Interface edits in a minibinder against a DUF721 domain-containing protein

The surface covered by the binder on its target, a DUF721 domain-containing protein, was largely helical, with aromatic and aliphatic side chains lying among charged ones. The binder was a three-helix design of 63 residues. However plausible they seem, all structures and binding effects here were computed, not measured.

Target sequence: MEGRTVEPVRNILEQIVGQLASPEWLKNVLKVKWRQIVGDQLAKRTLVQKVRDGVVTVIAGSPAIASELQYRKEELKRRIRETTHFEPSEIHIRIGVVKSEETARARNIEQELSRLVLSPRERALIEDAIAPIQDPQLREKVAKVFEQFLRLNQWKRRHGFKECPRCKALYRGSRLYCPVCRVELKKYVGRN

Starting binder sequence: SIEEFFDFVAEKQLENIGIFRNPDELKKILKVAIGVDKSNLSPEQKEKLYQEVYDNRTREYRR

Backbone model:
Amino acid sequence: MEGRTVEPVRNILEQIVGQLASPEWLKNVLKVKWRQIVGDQLAKRTLVQKVRDGVVTVIAGSPAIASELQYRKEELKRRIRETTHFEPSEIHIRIGVVKSEETARARNIEQELSRLVLSPRERALIEDAIAPIQDPQLREKVAKVFEQFLRLNQWKRRHGFKECPRCKALYRGSRLYCPVCRVELKKYVGRN
Amino acid sequence: SIEEFFDFVAEKQLENIGIFRNPDELKKILKVAIGVDKSNLSPEQKEKLYQEVYDNRTREYRR
């Protein structure tokens, strides 16, 4: 007999099967995998602007970079298909400003996170989360995701984030509860 | 793949540092993703469901 927890997932699966992948999901997957697709050097000087109607729009930081991307356009289509299971009909290359500020900020946070040491209690949380996972490769991936999450929580506490008294989420602002709990509490009060 | 989904989750945590609420919510998201991975669905169907698992946990509070 299949597990009882599988049946709710199976219902969600049936609701979603047959829907097209959203452009926002595809854009996000491309952004995450972009360095793998184009290589480290080009990734620093390009960005995925949008995905619409099967067309991937890429901004190149200079005419030289745009020419290189244009020359490799068919190779890029193949790598995108292999990496994302999405086959673009066209790659549109534009010359523009590659905003490195957001990319540099994300990289700076990653470097800061790597310096943070997890407490014994935080390590116990990771062990609890991975304990039911049998596959060693999957276990390692899950452990790394949790490790990063916990290091990010340490980072937030050092950067003025508050802890929500209801759900313990770390957030910024002057309100008593995090944005999520504020909405949930409003729903309960307003529904009665 | 499920490995690609976890890479995506890790990168989004760096880009949007408020997207996941607490360890219990992250555990739930990961458990659902593992259940999808073990299903008999095609790789394309699994990818769509990984997207929905992520979007359902984050969408309503992005604004």

The first mutant, R21V+E52L, altered a binder loop arginine that lay against target C167, A169 and V180, and a helix 3 glutamate that touched target I16. Once these edits were in the sequence, predicted affinity was lower. The binder could not be placed reliably. Valine may have been too short to replace the arginine, but the two effects could not be separated.

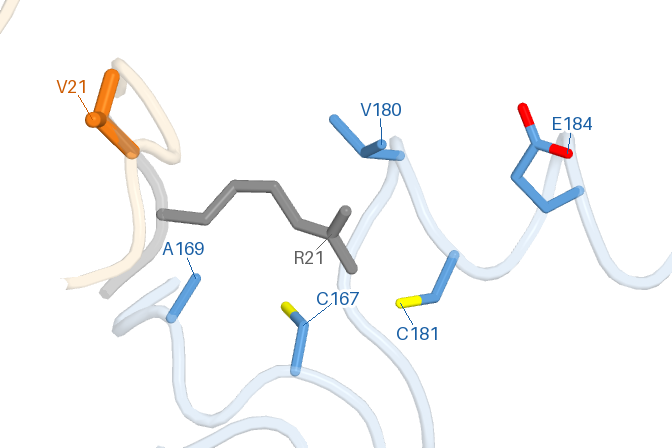
R21V beside target C167, A169 and V180, with the old side chain in gray, the new one in orange and target residues in blue. These views use one predicted model apiece and draw its polar contacts as dashes; some don't hold up in repeat predictions, and the text doesn't count them.

E11D+L26V shortened a helix 1 residue that only grazed target V32 and a helix 2 residue that rested on target F146 and F149. This mutant's modelled affinity sank below that of the starting design. Its position was uncertain, though valine's shorter reach and weaker preference for helices offered a possible explanation.

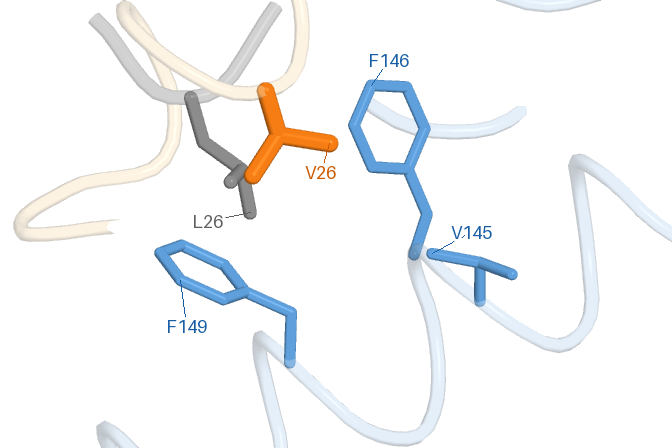
L26V with target V145, F146 and F149.

L26M exchanged the same leucine, on target F146 and F149, for a longer, more flexible side chain. This edit was expected to leave affinity about intact. Methionine kept both contacts and added target V145, while binder L30 reached target V142. The patch apparently accepted either hydrophobic residue, and the starting design was retained.

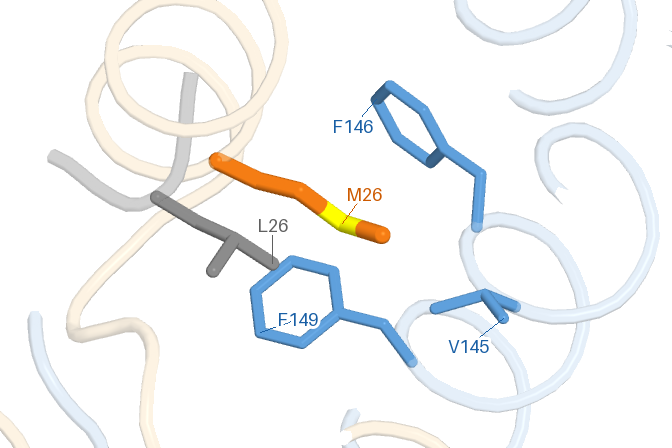
L26M with target V145, F146 and F149.

L14K put a charge on helix 1 where leucine had lain against target E110 and Q148. Upon this edit, the complex was predicted to form less readily, and no dependable arrangement emerged. Although lysine could in principle have paired with target E110, the site seemed to prefer leucine, perhaps because it covered the carbon stems of these polar side chains.

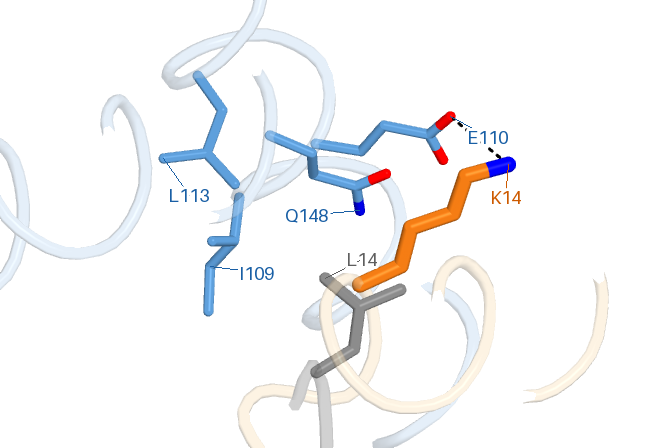
L14K with target I109, E110, L113 and Q148.

Q51F+D55E changed two helix 3 residues, the first touching target W25 and the second just brushing target S22. Computed affinity after these edits improved, and the mutant became the best design so far. Binder F51 spread over target W25, N28, V29 and V32, while binder E55 hydrogen-bonded to target N28 despite lying against the like-charged target E24. Elsewhere, binder E4 gained a salt bridge to target K33, although binder K12 and E15 approached like charges at target K31 and E102. The broader hydrophobic contact and the new polar links may both have helped.

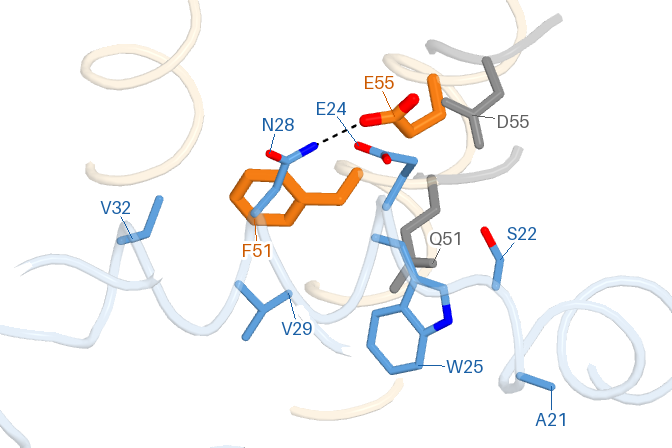
Q51F+D55E with target E24, W25, N28, V29 and V32.

K27W+F51L replaced that new phenylalanine along with a helix 2 lysine that formed a salt bridge to target D128 and leaned on target A129 and F146. The pair was predicted to make the binder bind far worse. No trustworthy structure resulted, so crowding by tryptophan, the lost charge and the missing ring at binder position 51 all remained possible causes.

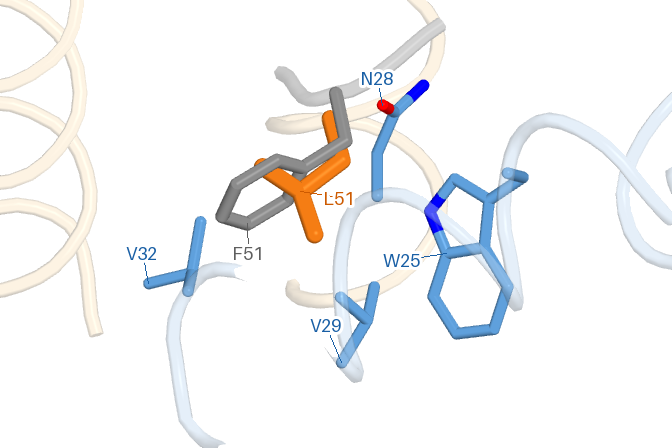
F51L with target W25, N28, V29 and V32.

F8M+E15Y altered helix 1, where the phenylalanine touched target N28 and V32 and the glutamate sat near target E102. With both edits in the sequence, predicted affinity was far lower, and the binder's placement was unresolved. Any relief of charge repulsion was apparently outweighed, whether by removing one ring or by introducing the other.

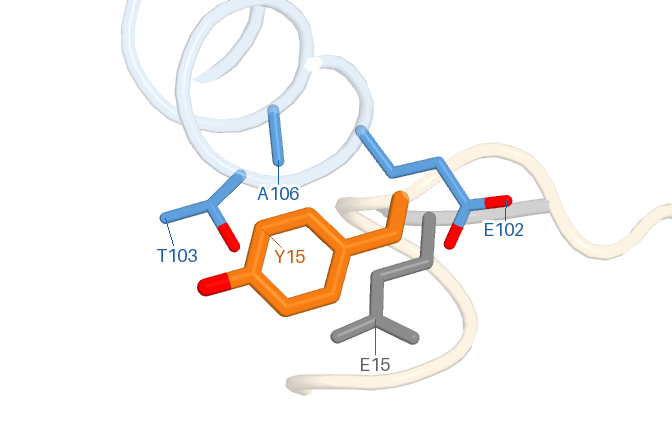
E15Y laid onto the earlier design's pose, with target E102, T103 and A106.

N22V+E47W replaced a loop asparagine hydrogen-bonded to the backbone of target C167 and a helix 3 glutamate paired with target K33. The mutant's modelled affinity fell far below that of the best design so far. Its contacts could not be assigned, but neither new side chain could make its predecessor's polar bond, which may explain the decline.

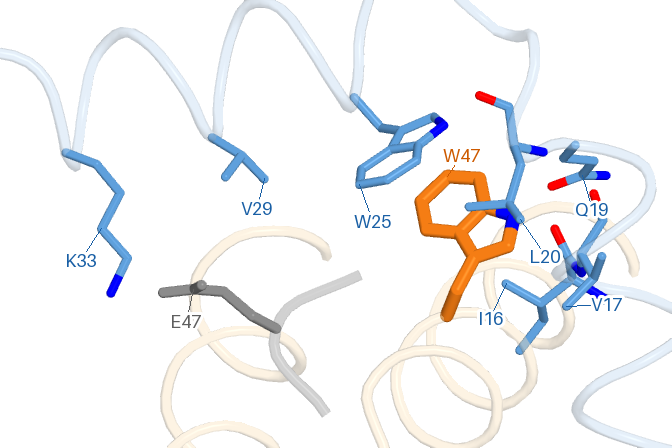
E47W laid onto the earlier design's pose, with target residues including L20, W25, V29 and K33.

Q13T shortened a helix 1 glutamine that hydrogen-bonded to the backbone of target V145 and touched target F149. This single edit was expected to lower affinity sharply. No well-defined complex was obtained. Threonine probably lacked the reach for those contacts, and its branching near the backbone may have suited the helix poorly.

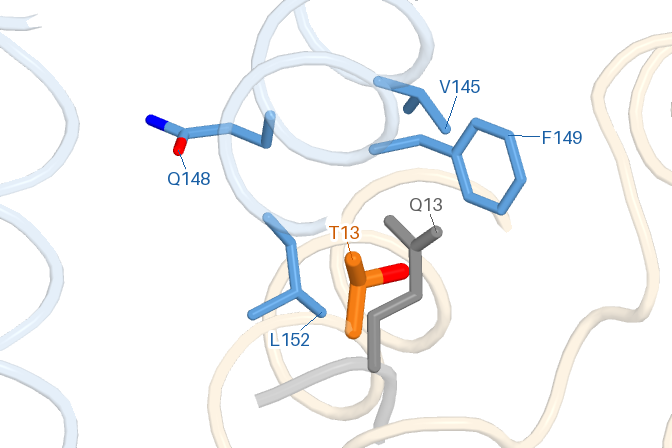
Q13T with target V145, Q148, F149 and L152.

Q13M+P23I changed the same glutamine together with a proline at the start of helix 2 that sat on target F146 and F149. Upon these edits, the complex was predicted to form far more readily, and both were carried forward. Binder M13 lay along target Q148 and F149, and binder I23 kept the proline's partners. The glutamine's hydrogen bond disappeared, as did the salt bridge from binder K27 to target D128, suggesting that neither was essential. Better hydrophobic coverage around target F149 was a likely reason, though neither edit was tested alone.

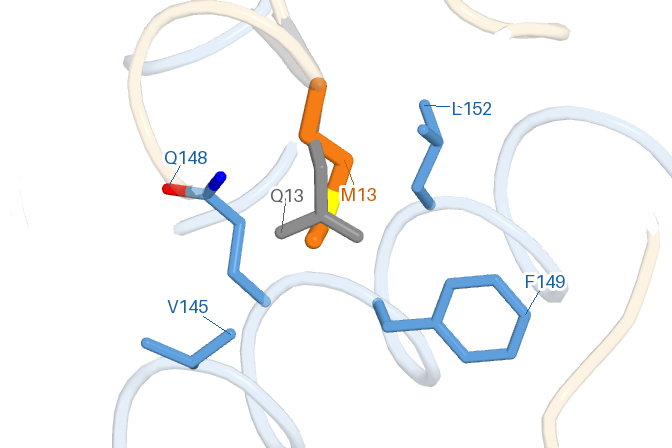
Q13M with target V145, Q148, F149 and L152.

E47F+E55R removed two helix 3 glutamates, the first paired with target K33 and the second touching target E24 and W25 and hydrogen-bonding to target N28. Computed affinity after these edits was greatly reduced. The binder moved, and neither new residue held a lasting contact. Binder E4, F6 and L14 also parted from target K33, L138 and A106, respectively. The glutamates may have helped to orient this design.

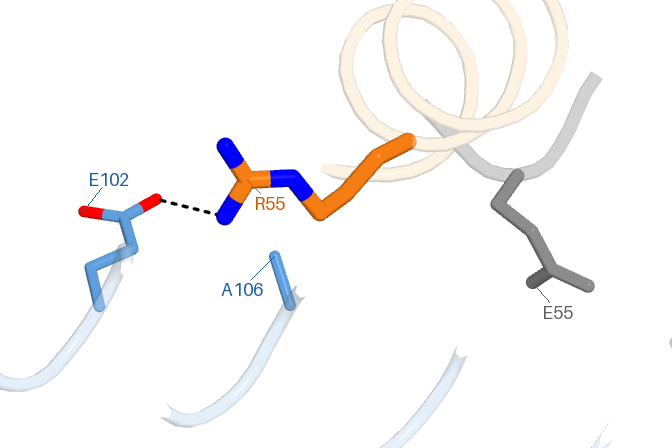
E55R with target E102 and A106, the old binder laid onto the new pose.

I23Y+I34P changed two helix 2 isoleucines, one on target F146 and F149 and the other on target I133. Together the edits were predicted to make binding much worse, and they left the binding geometry in doubt. Proline could have disrupted the helix, and tyrosine could have been too bulky for the aromatic patch.

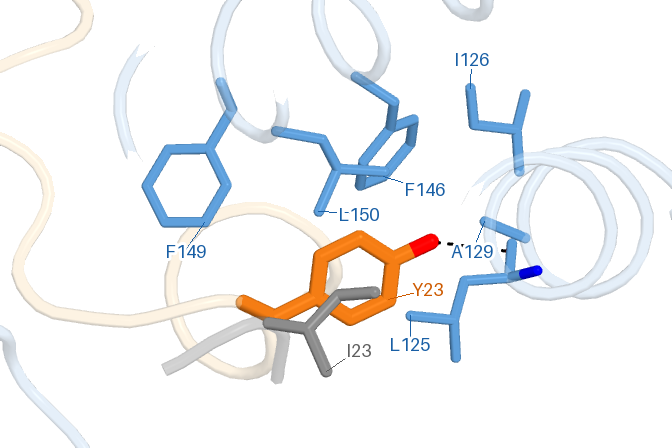
I23Y with target residues including L125, A129, F146 and F149.

E15F replaced a helix 1 glutamate that by then had no persistent partner on the target. Once it was in the sequence, predicted affinity was higher, and this mutant became the best design so far. The ring lay on target E102, T103 and A106, probably supplying nonpolar contact where a negative charge had been unhelpful. The binder shifted, bringing its K27 onto target A129 while its L49 left target L13 and its F51 left target N28 and V32. The similar E15Y had accompanied F8M in an earlier design, so that result had not ruled out a ring here.

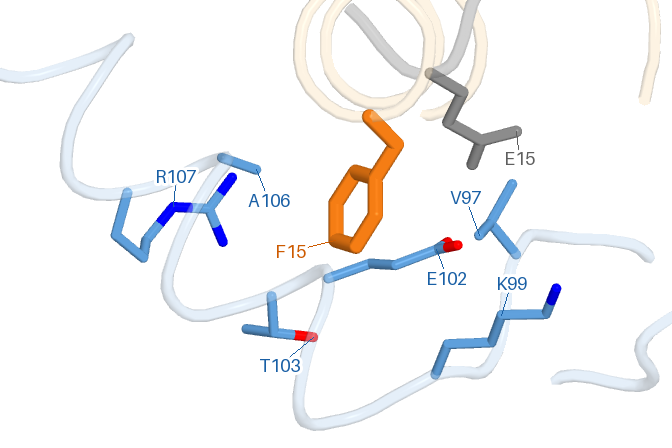
E15F with target residues including E102, T103 and A106.

S1Q lengthened the binder's first residue, which made no consistent contact with the target. The mutant's modelled affinity dropped below that of the best design so far. Glutamine found no partner either, but the binder moved, its F20 meeting target F149 and its K27 leaving target A129. These contacts did not explain the result.

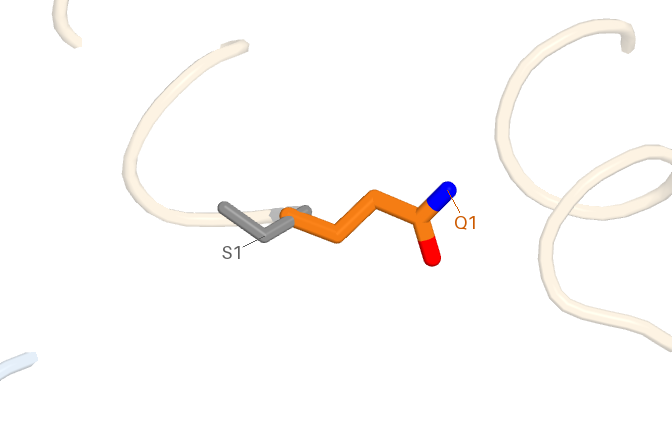
S1Q with the old binder laid onto the new pose and no target residue near enough to draw.

R21M+I23M replaced the isoleucine on target F146 and F149 and the loop arginine, which now lay near target R166, touched target C167 and V180, and formed a salt bridge to target E184. The edits were expected to lower affinity greatly. In a shifted complex, binder M21 only skimmed target F149 and A169, whereas binder M23 kept both aromatic partners and added target L125. Binder L14, F15 and I17 lost target A106, E102 and L152, respectively. Loss of the arginine's anchoring was a plausible cause, although I23M could have contributed.

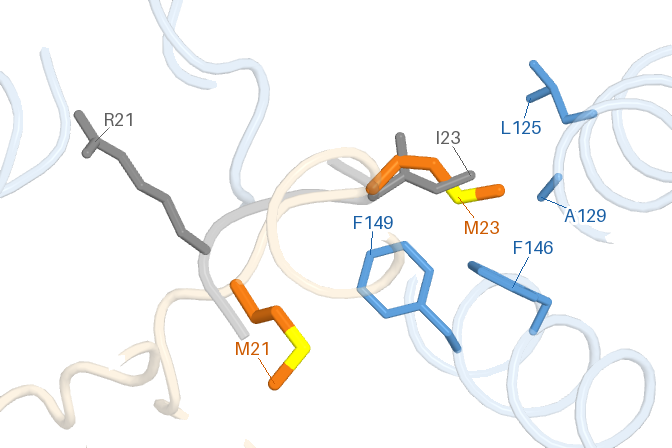
R21M+I23M with target L125, A129, F146 and F149, the old binder laid onto the new pose.

F15E+N22S removed the ring on target E102, T103 and A106 and the asparagine bonded to the backbone of target C167. Upon these edits, the complex was predicted to form less readily. Binder E15 had no stable partner, and binder S22 scarcely reached target F149. As the binder moved, its R21 left target R166 and E184 for target A169, while its F20 and L49 met target F149 and L13, respectively. Undoing E15F probably accounted for some of the loss, and the missing hydrogen bond may have added to it.

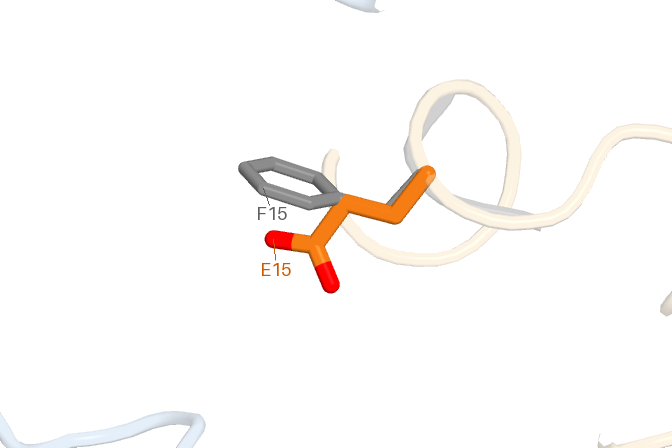
F15E with the old binder laid onto the new pose and no target residue near enough to draw.

The best design overall carried Q13M+E15F+P23I+Q51F+D55E. It was predicted to bind far better than the starting design, and its interface was modelled with confidence.

Final binder sequence: SIEEFFDFVAEKMLFNIGIFRNIDELKKILKVAIGVDKSNLSPEQKEKLYFEVYENRTREYRR

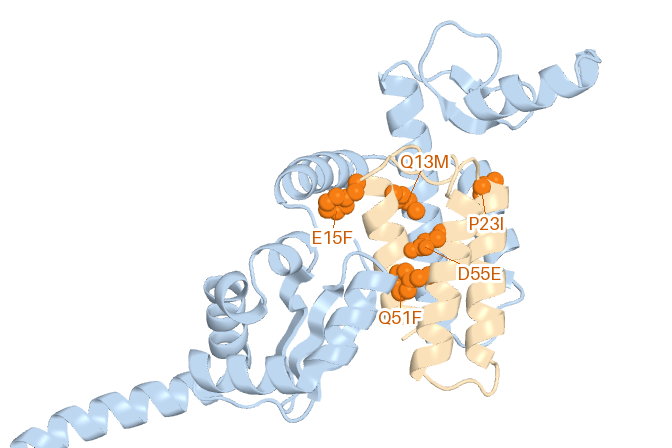
The whole final complex, with the target in pale blue, the binder in pale orange and side chains that differ from the start as orange spheres.

Taken together, the predictions favored hydrophobic coverage of target V145, F146 and F149 by binder M13, I23, L26 and L30, with methionine also tolerated at position 26. They favored leucine over lysine at binder position 14 and phenylalanine over glutamate at position 15, both facing the target helix around A106. Binder I2, F6 and I34 covered target L138, and binder I17 lay among target L152, W155, K156 and F161. Polar links completed the interface, joining binder D7, E11 and R21 to target K141, R107 and E184, respectively, and binder N22 to the backbone of target C167. Binder F51 and E55 helped as a pair when introduced but lay outside the final interface, leaving their lasting value uncertain.

The predictions disfavored threonine at binder position 13 and, for no evident reason, glutamine at position 1. On the weaker evidence of paired edits, they also argued against shortening binder L26, replacing binder R21, N22 or E47, placing large rings at positions 23 or 27, and putting proline at position 34.